# Fitting an antibody Fv to a DUF1428 protein

A surface that mixes oily and charged side chains asks a binder to cover the first kind without stranding the second away from water. The site on this target, a DUF1428 domain-containing protein from Bacillaceae, posed that problem across helices, strands and a loop.

Target sequence: MYTTIYIYRVKRENVESFLDINEKASEIYLANGALEDNTYLADDISGDHGCSGLVDLIDIKDNEVVLFGQTVFRNKSHCEAVMKLVNDDEEINKLFNDMTEIIDLSKVVTASFIKAVN

Starting antibody Fv: VH: QVQLQQSGPRLVRPSQTLSLTCAISGDSVSGRKAMWSWIRQSPSRGLEWLGRTLHFLFWLNDYAVSVKSRITVNPDTSRNQFTLQLNSVTPEDTALYYCARSGGLNAKTNHVLDYWGQGTLVTVSS VL: QSALTQPASVSGSPGQSITISCTGTSSDVENLEYVSWYQQHPDKAPKVLLYEDSKRPSGVSSRFSGSKSGNTASLTISGLQAEDQADYHCSSRGSDGRPVFGGGTKLTVL

Here is the predicted structure of the unmutated complex.
């Protein structure tokens, strides 16, 4: 299992548009073979029980909503294959352009992980 | 300081592939803060944006409709460069070719070309 | 057939102010979005003078100013100097997010 995660900071007035665009992008990823593609609203990111919170690690403005995204693949090679197919999709560039109108994509936090053995 | 250095053949025969390379210093082709474009210039058409590549989650390519069937823009992270391939060229593809960077991944700046290569005049003729 | 219309040429004398216009077509660009201007001297690459309609990059003289009203953007060069003789290109964000250019304006300093 190979997964890529995303942390988004979206102005409150743009959250509905963000979710609409992200849902359409999700459909393209799933149609091209991604195993899962999920988006979550932040609930508790303040850090409790001796742990740091996400609020301690990233700069979140008062007018921003935090969202978590995750796309799951069988392995890294599968991820690369899906991404090539997604890049060939007619709509993906339109969705990218639409997203740039509501958030600064250079501020999206991302990381990729391989399922640990055991 | 970002600098873009172009290289590639200046004479190409009709029906062949035009190939140009843009080497980047002072920035990374795989950085998440910029897009990397090819533009050409001719007396009859002026400046014409051809296409771009960027690394956001994956390599996302976007091409002008007029050349979409013939163009490929390829990043090369190991050499910190990106290339233009334009297939099946005709004399109408004779132009001064530029590579360029656009800063930022938001609507205000992602189309603004803030650094340009030196230009390569490519002639398509028999 | 440029999506943006510019005059082919303008001229002025040293010390004067000149204005170069850039107008979107009603069929392709309803409103200009985030207009940029490029200066291009002979045998040189274009260099950005203005972006976001009127913002100047670091190192660009305050003699260069931009404005936008409706579907028309303007570049004004005050205190015209001999080195301002160049081609000037306007550009806008197209509706599909791709850059579009005007046909260019040759400025002659007399």
């Amino acid at each position: 299992m190979y997964t890529t995660i995303y942390i988004y900071r979206v102005k409150r007035e743009n959250v509905e548009s963000f979710l609409d665009i992200n849902e359409k992008a999700s459909e393209i990823y799933l149609a091209n073979g991604a195993l899962e593609d999920n988006t979550y609203l932040a609930d508790d990111i303040s850090g409790d029980h001796g742990c740091s919170g996400l609020v301690d690690l990233i700069d979140i403005k008062d007018n921003e909503v935090v969202l978590f995204g995750q796309t799951v693949f069988r392995n890294k090679s599968h991820c690369e294959a899906v991404m090539k197919l997604v890049n060939d999709d007619e709509e993906i560039n339109k969705l990218f352009n639409d997203m740039t109108e509501i958030i600064d994509l250079s501020k999206v936090v991302t990381a990729s992980f391989i399922k640990a053995v055991n | 300081q970002v600098q873009l250095q172009q290289s590639g053949p200046r004479l190409v025969r009709p029906s062949q592939t035009l190939s140009l390379t843009c080497a980047i210093s002072g920035d990374s082709v795989s950085g998440r803060k910029a897009m990397w474009s090819w533009i050409r210039q001719s007396p009859s058409r002026g400046l014409e944006w051809l296409g771009r590549t960027l690394h956001f989650l994956f390599w996302l390519n976007d091409y002008a409709v007029s050349v979409k069937s013939r163009i490929t823009v390829n990043p090369d992270t190991s050499r910190n460069q990106f290339t233009l391939q334009l297939n099946s060229v005709t004399p109408e593809d004779t132009a001064l070719y530029y590579c360029a960077r656009s800063g930022g991944l938001n609507a205000k700046t992602n189309h603004v070309l803030d650094y340009w290569g030196q230009g390569t005049l490519v002639t398509v003729s028999s | 057939q440029s999506a943006l219309t510019q005059p082919a040429s303008v001229s002025g004398s040293p010390g004067q102010s000149i204005t170069i216009s850039c107008t979107g077509t009603s069929s392709d660009v309803e409103n200009l979005e985030y207009v940029s201007w490029y200066q291009q001297h002979p045998d040189k690459a274009p260099k950005v003078l203005l972006y976001e309609d009127s913002k100047r990059p670091s190192g660009v003289s305050s003699r260069f100013s931009g404005s936008k009203s409706g579907n028309t953007a303007s570049l004004t060069i005050s205190g015209l100097q001999a080195e301002d003789q160049a081609d000037y290109h306007c550009s806008s964000r197209g509706s599909d997010g791709r850059p579009v250019f005007g046909g260019g304006t040759k400025l002659t300093v007399l």

Residues are numbered sequentially along each chain, without an antibody scheme. All structures and changes in binding were computed, and none was measured.

At the start, heavy-chain Met35, Leu54, Phe56 and Leu60 surrounded the target's helical Phe96. Heavy-chain CDR-H3 formed backbone hydrogen bonds with target Thr100 and Leu105, while the light chain reached target Glu101. Each step tested one mutation against the reference, meaning the best design so far.

## 1. Light-chain R93Y

The R93Y variant was predicted to bind less avidly than the reference. In CDR-L3, Arg93 had hydrogen-bonded to target Asn97 and Thr100 and formed a salt bridge with Glu101. The variant could not be placed reliably on the target, but a neutral tyrosine cannot replace that charge pairing, which probably contributed to the loss.

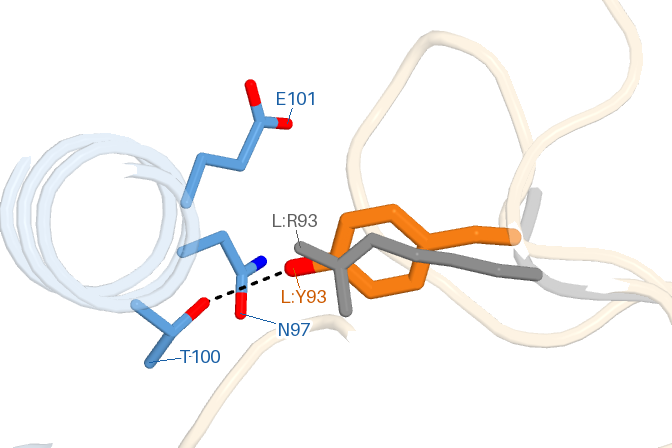
Light-chain R93Y is shown with the old side chain in gray, the new one in orange, and target Asn97, Thr100 and Glu101 in blue. In every panel, a dashed line is a polar contact in that particular model; the description keeps to bonds found in a majority of the models.

## 2. Light-chain D96L

Introducing D96L lowered predicted binding. Asp96, also in CDR-L3, had only grazed target Asn97, and the leucine variant gave no dependable model of the complex. So faint a contact did not explain the loss.

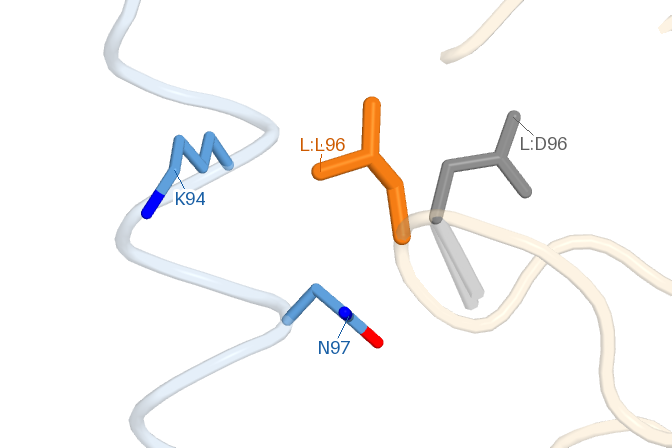
Light-chain D96L is overlaid on the earlier design's pose beside target Lys94 and Asn97.

## 3. Light-chain E33K

Adding E33K made modelled binding tighter, and the variant became the reference. Glu33 in CDR-L1 had held no lasting contact, whereas lysine formed a salt bridge with target Glu101. Elsewhere, heavy-chain Trp59 gained a backbone hydrogen bond with target Asn87, and heavy-chain Phe56 lost contact with target Val108. Reversing a charge can both relieve repulsion and add attraction, and this step alone could not separate the two.

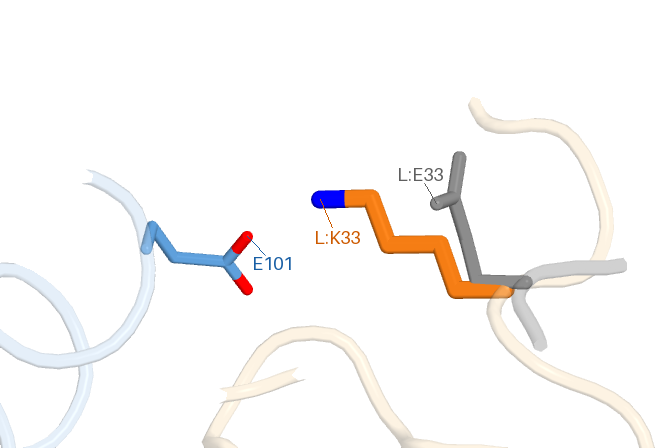
Light-chain E33K is shown with target Glu101.

## 4. Heavy-chain F56D

Given F56D, the variant was expected to fall far short of the reference. Phe56 in CDR-H2 had rested against target Phe96 and Leu105. No trustworthy pose emerged for the variant. Aspartate probably both gave up that nonpolar packing and brought a charge to a surface unable to compensate for its lost water.

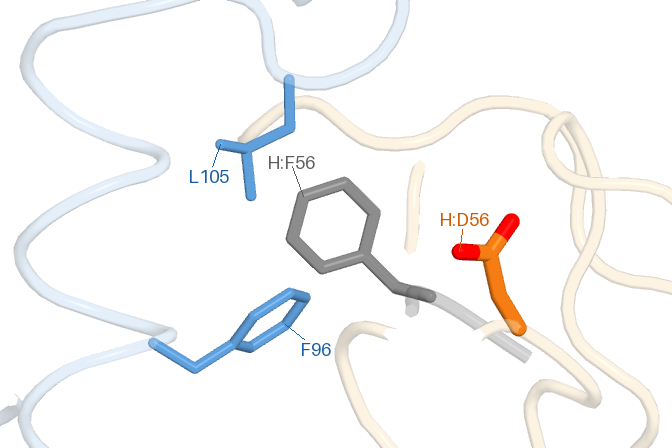
Heavy-chain F56D is shown with target Phe96 and Leu105.

## 5. Heavy-chain F58K

The F58K variant was predicted to bind far less avidly than the reference. Phe58 in CDR-H2 had lain against target Met83, Val86 and Asn87. The variant's placement was uncertain, though a charge near methionine and valine would plausibly be costly.

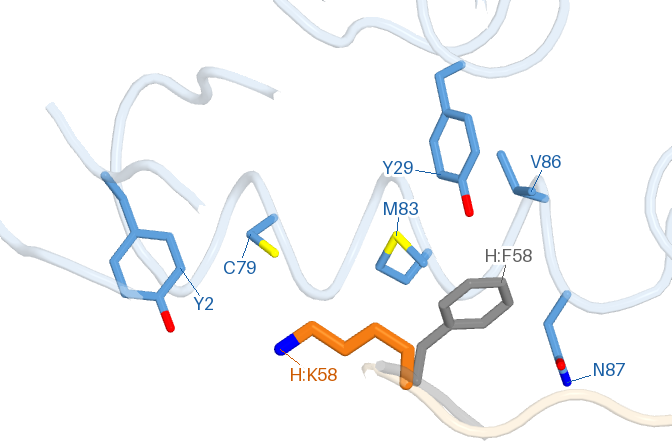
Heavy-chain F58K is shown among target residues including Met83, Val86 and Asn87.

## 6. Heavy-chain W59N

Introducing W59N reduced computed binding. Trp59 in CDR-H2 had made a backbone hydrogen bond with target Asn87, which asparagine merely brushed, and heavy-chain Phe58 also lost its packing there. The large indole may have helped hold this stretch of loop in position.

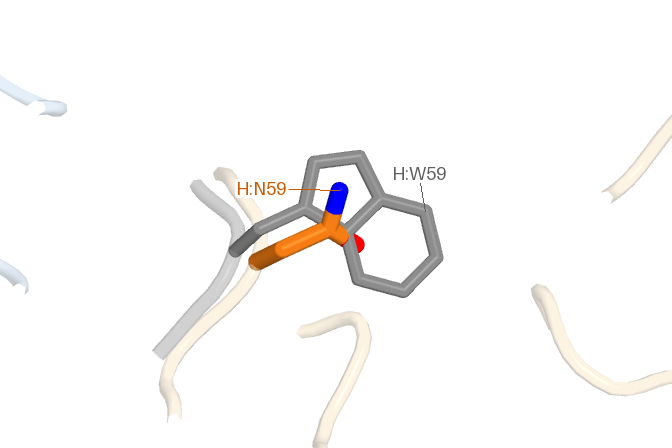
Heavy-chain W59N is shown with no target residue near enough to draw.

## 7. Heavy-chain F58N

Adding F58N made essentially no difference to predicted binding, and the reference kept phenylalanine. The ring's packing against target Met83, Val86 and Asn87 gave way to glancing contacts with Met83, Lys84 and Asn87. Since a small neutral amide was tolerated, the penalty in step 5 probably came from lysine's charge or length more than from losing the ring.

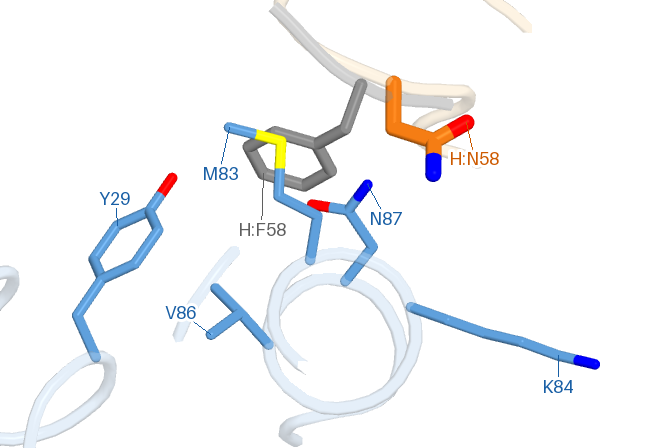
Heavy-chain F58N is shown with target Tyr29, Met83, Lys84, Val86 and Asn87.

## 8. Heavy-chain W59H

Given W59H, the variant was expected to bind less well than the reference. Like asparagine, histidine left only a faint contact with target Asn87 in place of the backbone hydrogen bond. A smaller, more polar aromatic ring apparently could not supply tryptophan's support.

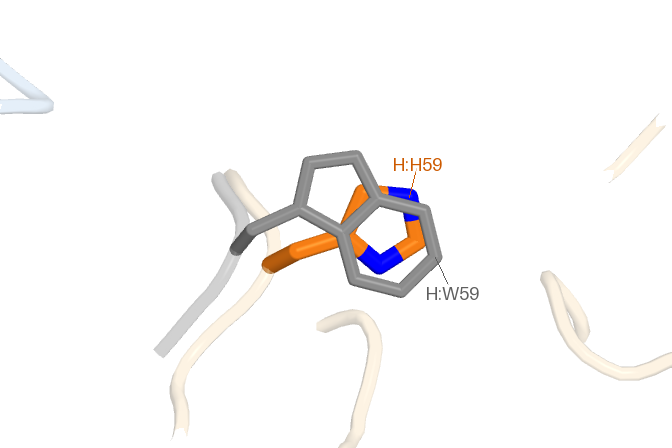
Heavy-chain W59H is shown without target residues, none being within drawing range.

## 9. Heavy-chain L57P

The L57P variant was predicted to bind far more avidly, and it became the reference. Proline at this CDR-H2 position packed against Tyr6 on a target strand, as leucine had. The gains lay elsewhere: heavy-chain Phe56 regained target Val108, and heavy-chain Asn106 hydrogen-bonded to target Asp104. Proline restricts backbone rotation, so it may have steadied the loop in a shape suited to binding.

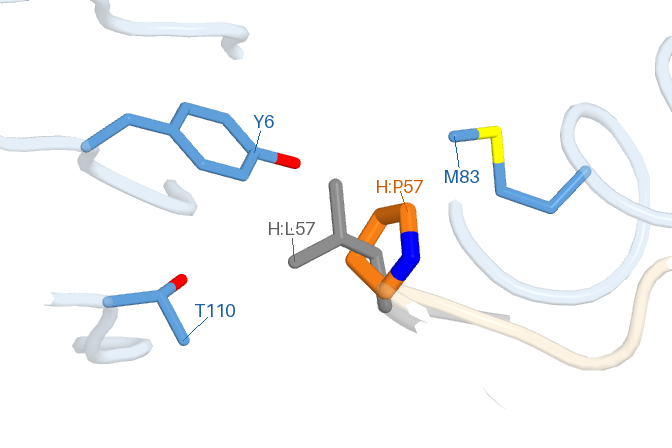
Heavy-chain L57P is shown with target Tyr6, Met83 and Thr110.

## 10. Heavy-chain L54V

Introducing L54V raised predicted binding, and the mutation was carried forward. Valine kept leucine's contact with target Phe96. Further along CDR-H2, Phe56 gained packing against that same ring, and Phe58 reached target Thr4. The shorter, still nonpolar side chain may have let its neighbours settle closer.

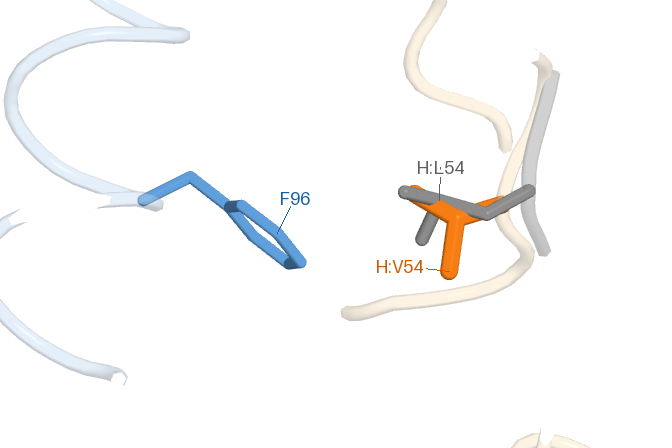
Heavy-chain L54V is shown with target Phe96.

## 11. Light-chain D96N

Adding D96N made modelled binding weaker. Where aspartate had skimmed target Asn97, asparagine packed against target Lys94, and light-chain Gly97 gained a backbone hydrogen bond with Asn97. These added contacts did not account for a loss. Asparagine resembles aspartate in shape but lacks its charge, so a longer-range attraction, perhaps to Lys94, may have mattered.

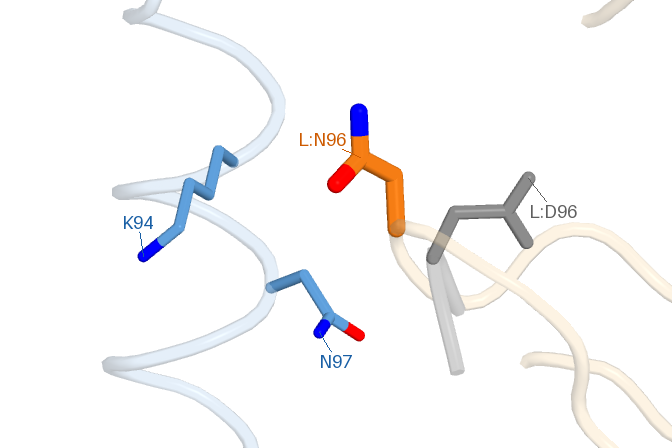
Light-chain D96N is shown with target Lys94 and Asn97.

## 12. Light-chain K33T

Given K33T, the variant was expected to roughly equal the reference, which kept lysine. The salt bridge to target Glu101 disappeared, and threonine made no persistent contact. This suggested that the gain in step 3 owed more to removing glutamate than to forming the bridge.

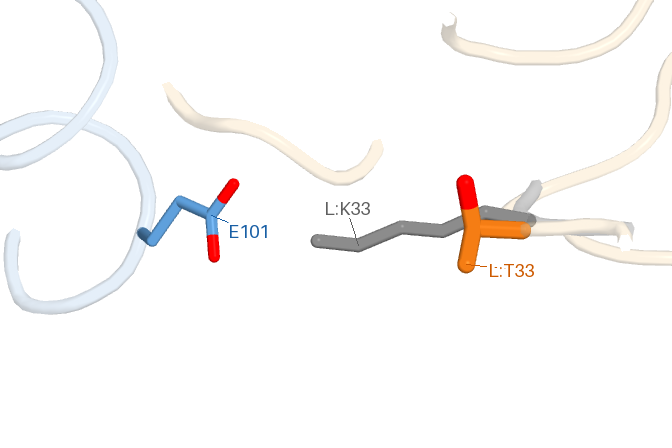
Light-chain K33T is shown with target Glu101.

## 13. Light-chain K33E

The K33E variant was predicted to bind far less avidly than the reference. Restoring glutamate replaced the salt bridge with a negative charge close to target Glu101, and heavy-chain Arg52 lost its hydrogen bond to target Asn93. Repulsion best explained the pattern at this position, where positive and neutral residues both outperformed the acidic one.

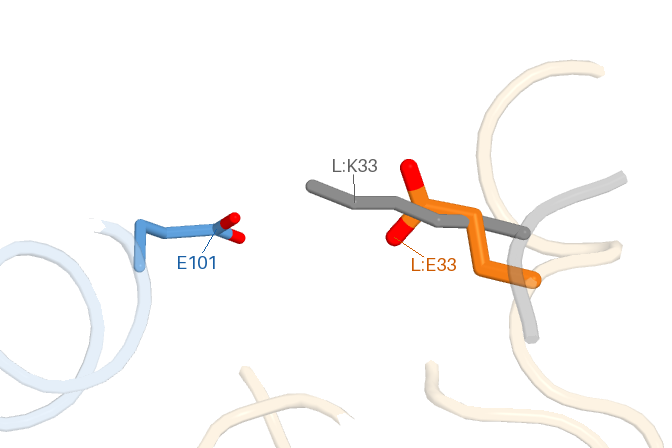
Light-chain K33E is shown with target Glu101.

## 14. Heavy-chain L60F

Introducing L60F sharply lowered computed binding. Leu60 in CDR-H2 had fitted against target Ile92 and Phe96, whereas phenylalanine met Asn93 and Phe96. Heavy-chain Arg52 lost its hydrogen bond to target Asn93, and heavy-chain Phe58 left target Thr4. A new salt bridge from heavy-chain Lys68 to target Glu90 did not compensate. The bulkier ring probably disturbed a close fit.

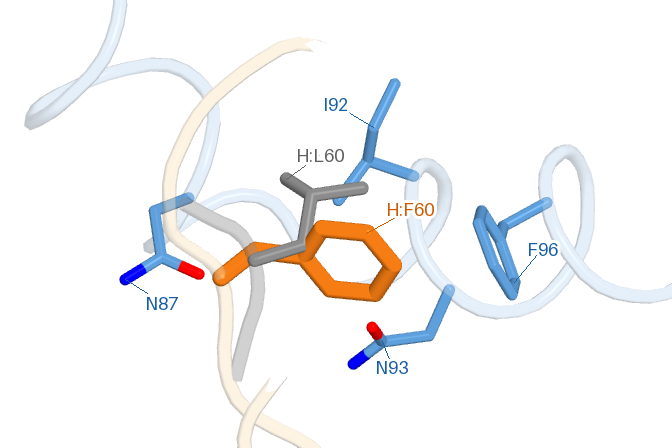
Heavy-chain L60F is shown with target Asn87, Ile92, Asn93 and Phe96.

## 15. Heavy-chain K33S

Adding K33S left predicted binding about the same, and it was not retained. This CDR-H1 lysine had leaned on target Ser106, which serine scarcely reached, while heavy-chain Asn61 gained packing against target Asn87. Neither lysine's length nor its charge seemed essential here.

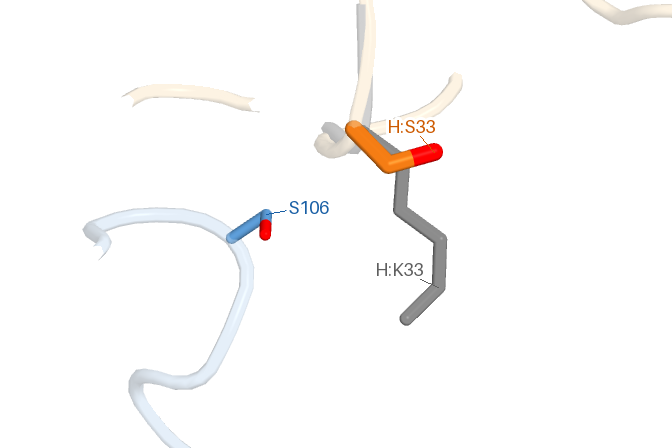
Heavy-chain K33S is shown with target Ser106.

## 16. Light-chain D96Y

Given D96Y, the variant was expected to fall short of the reference. Tyrosine traded aspartate's slight contact with target Asn97 for packing against Lys94, and light-chain Gly97 gained a backbone hydrogen bond with Asn97. Heavy-chain Phe58 reached target Phe73 and heavy-chain Lys68 paired with target Glu90, but heavy-chain Arg52 lost its bond to target Asn93. The mixed changes offered no clear explanation, although every replacement for Asp96 had removed its charge.

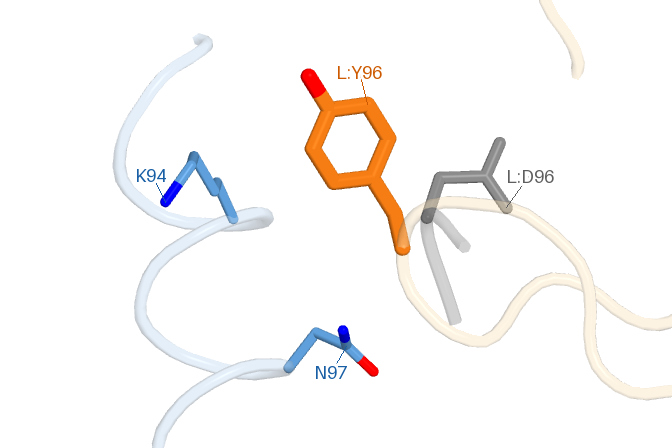
Light-chain D96Y is shown with target Lys94 and Asn97.

## The resulting design

The best design combined light-chain E33K with heavy-chain L54V/L57P. It was predicted to bind far better than the start, and its interface was modelled with confidence.

Final sequence: VH: QVQLQQSGPRLVRPSQTLSLTCAISGDSVSGRKAMWSWIRQSPSRGLEWLGRTVHFPFWLNDYAVSVKSRITVNPDTSRNQFTLQLNSVTPEDTALYYCARSGGLNAKTNHVLDYWGQGTLVTVSS VL: QSALTQPASVSGSPGQSITISCTGTSSDVENLKYVSWYQQHPDKAPKVLLYEDSKRPSGVSSRFSGSKSGNTASLTISGLQAEDQADYHCSSRGSDGRPVFGGGTKLTVL

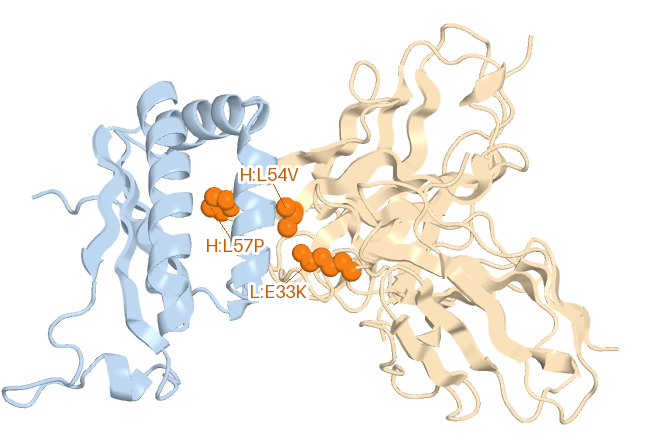
The final complex is shown with the target in pale blue, the binder in pale orange, and light-chain E33K and heavy-chain L54V/L57P as orange spheres.

## What the target asked of a binder

The predictions favored a closely fitted nonpolar cluster around target Phe96, built from heavy-chain Met35, Val54, Phe56 and Leu60. Size mattered, with valine preferred over leucine at 54 and leucine over phenylalanine at 60. Heavy-chain Pro57 and Trp59 were also favored, possibly for shaping the loop. Around this cluster, heavy-chain Asn61, Leu105 and Ala107 supplied backbone hydrogen bonds, though these positions were never varied.

On the light chain, the predictions favored Arg93 facing target Asn97, Thr100 and Glu101, lysine or neutral threonine at 33, and aspartate at 96. There was some latitude on the heavy chain, where 58 accepted asparagine and 33 accepted serine. The choices most strongly disfavored were glutamate at light-chain 33 beside target Glu101, aspartate at heavy-chain 56, lysine at heavy-chain 58 and a bulky ring at heavy-chain 60.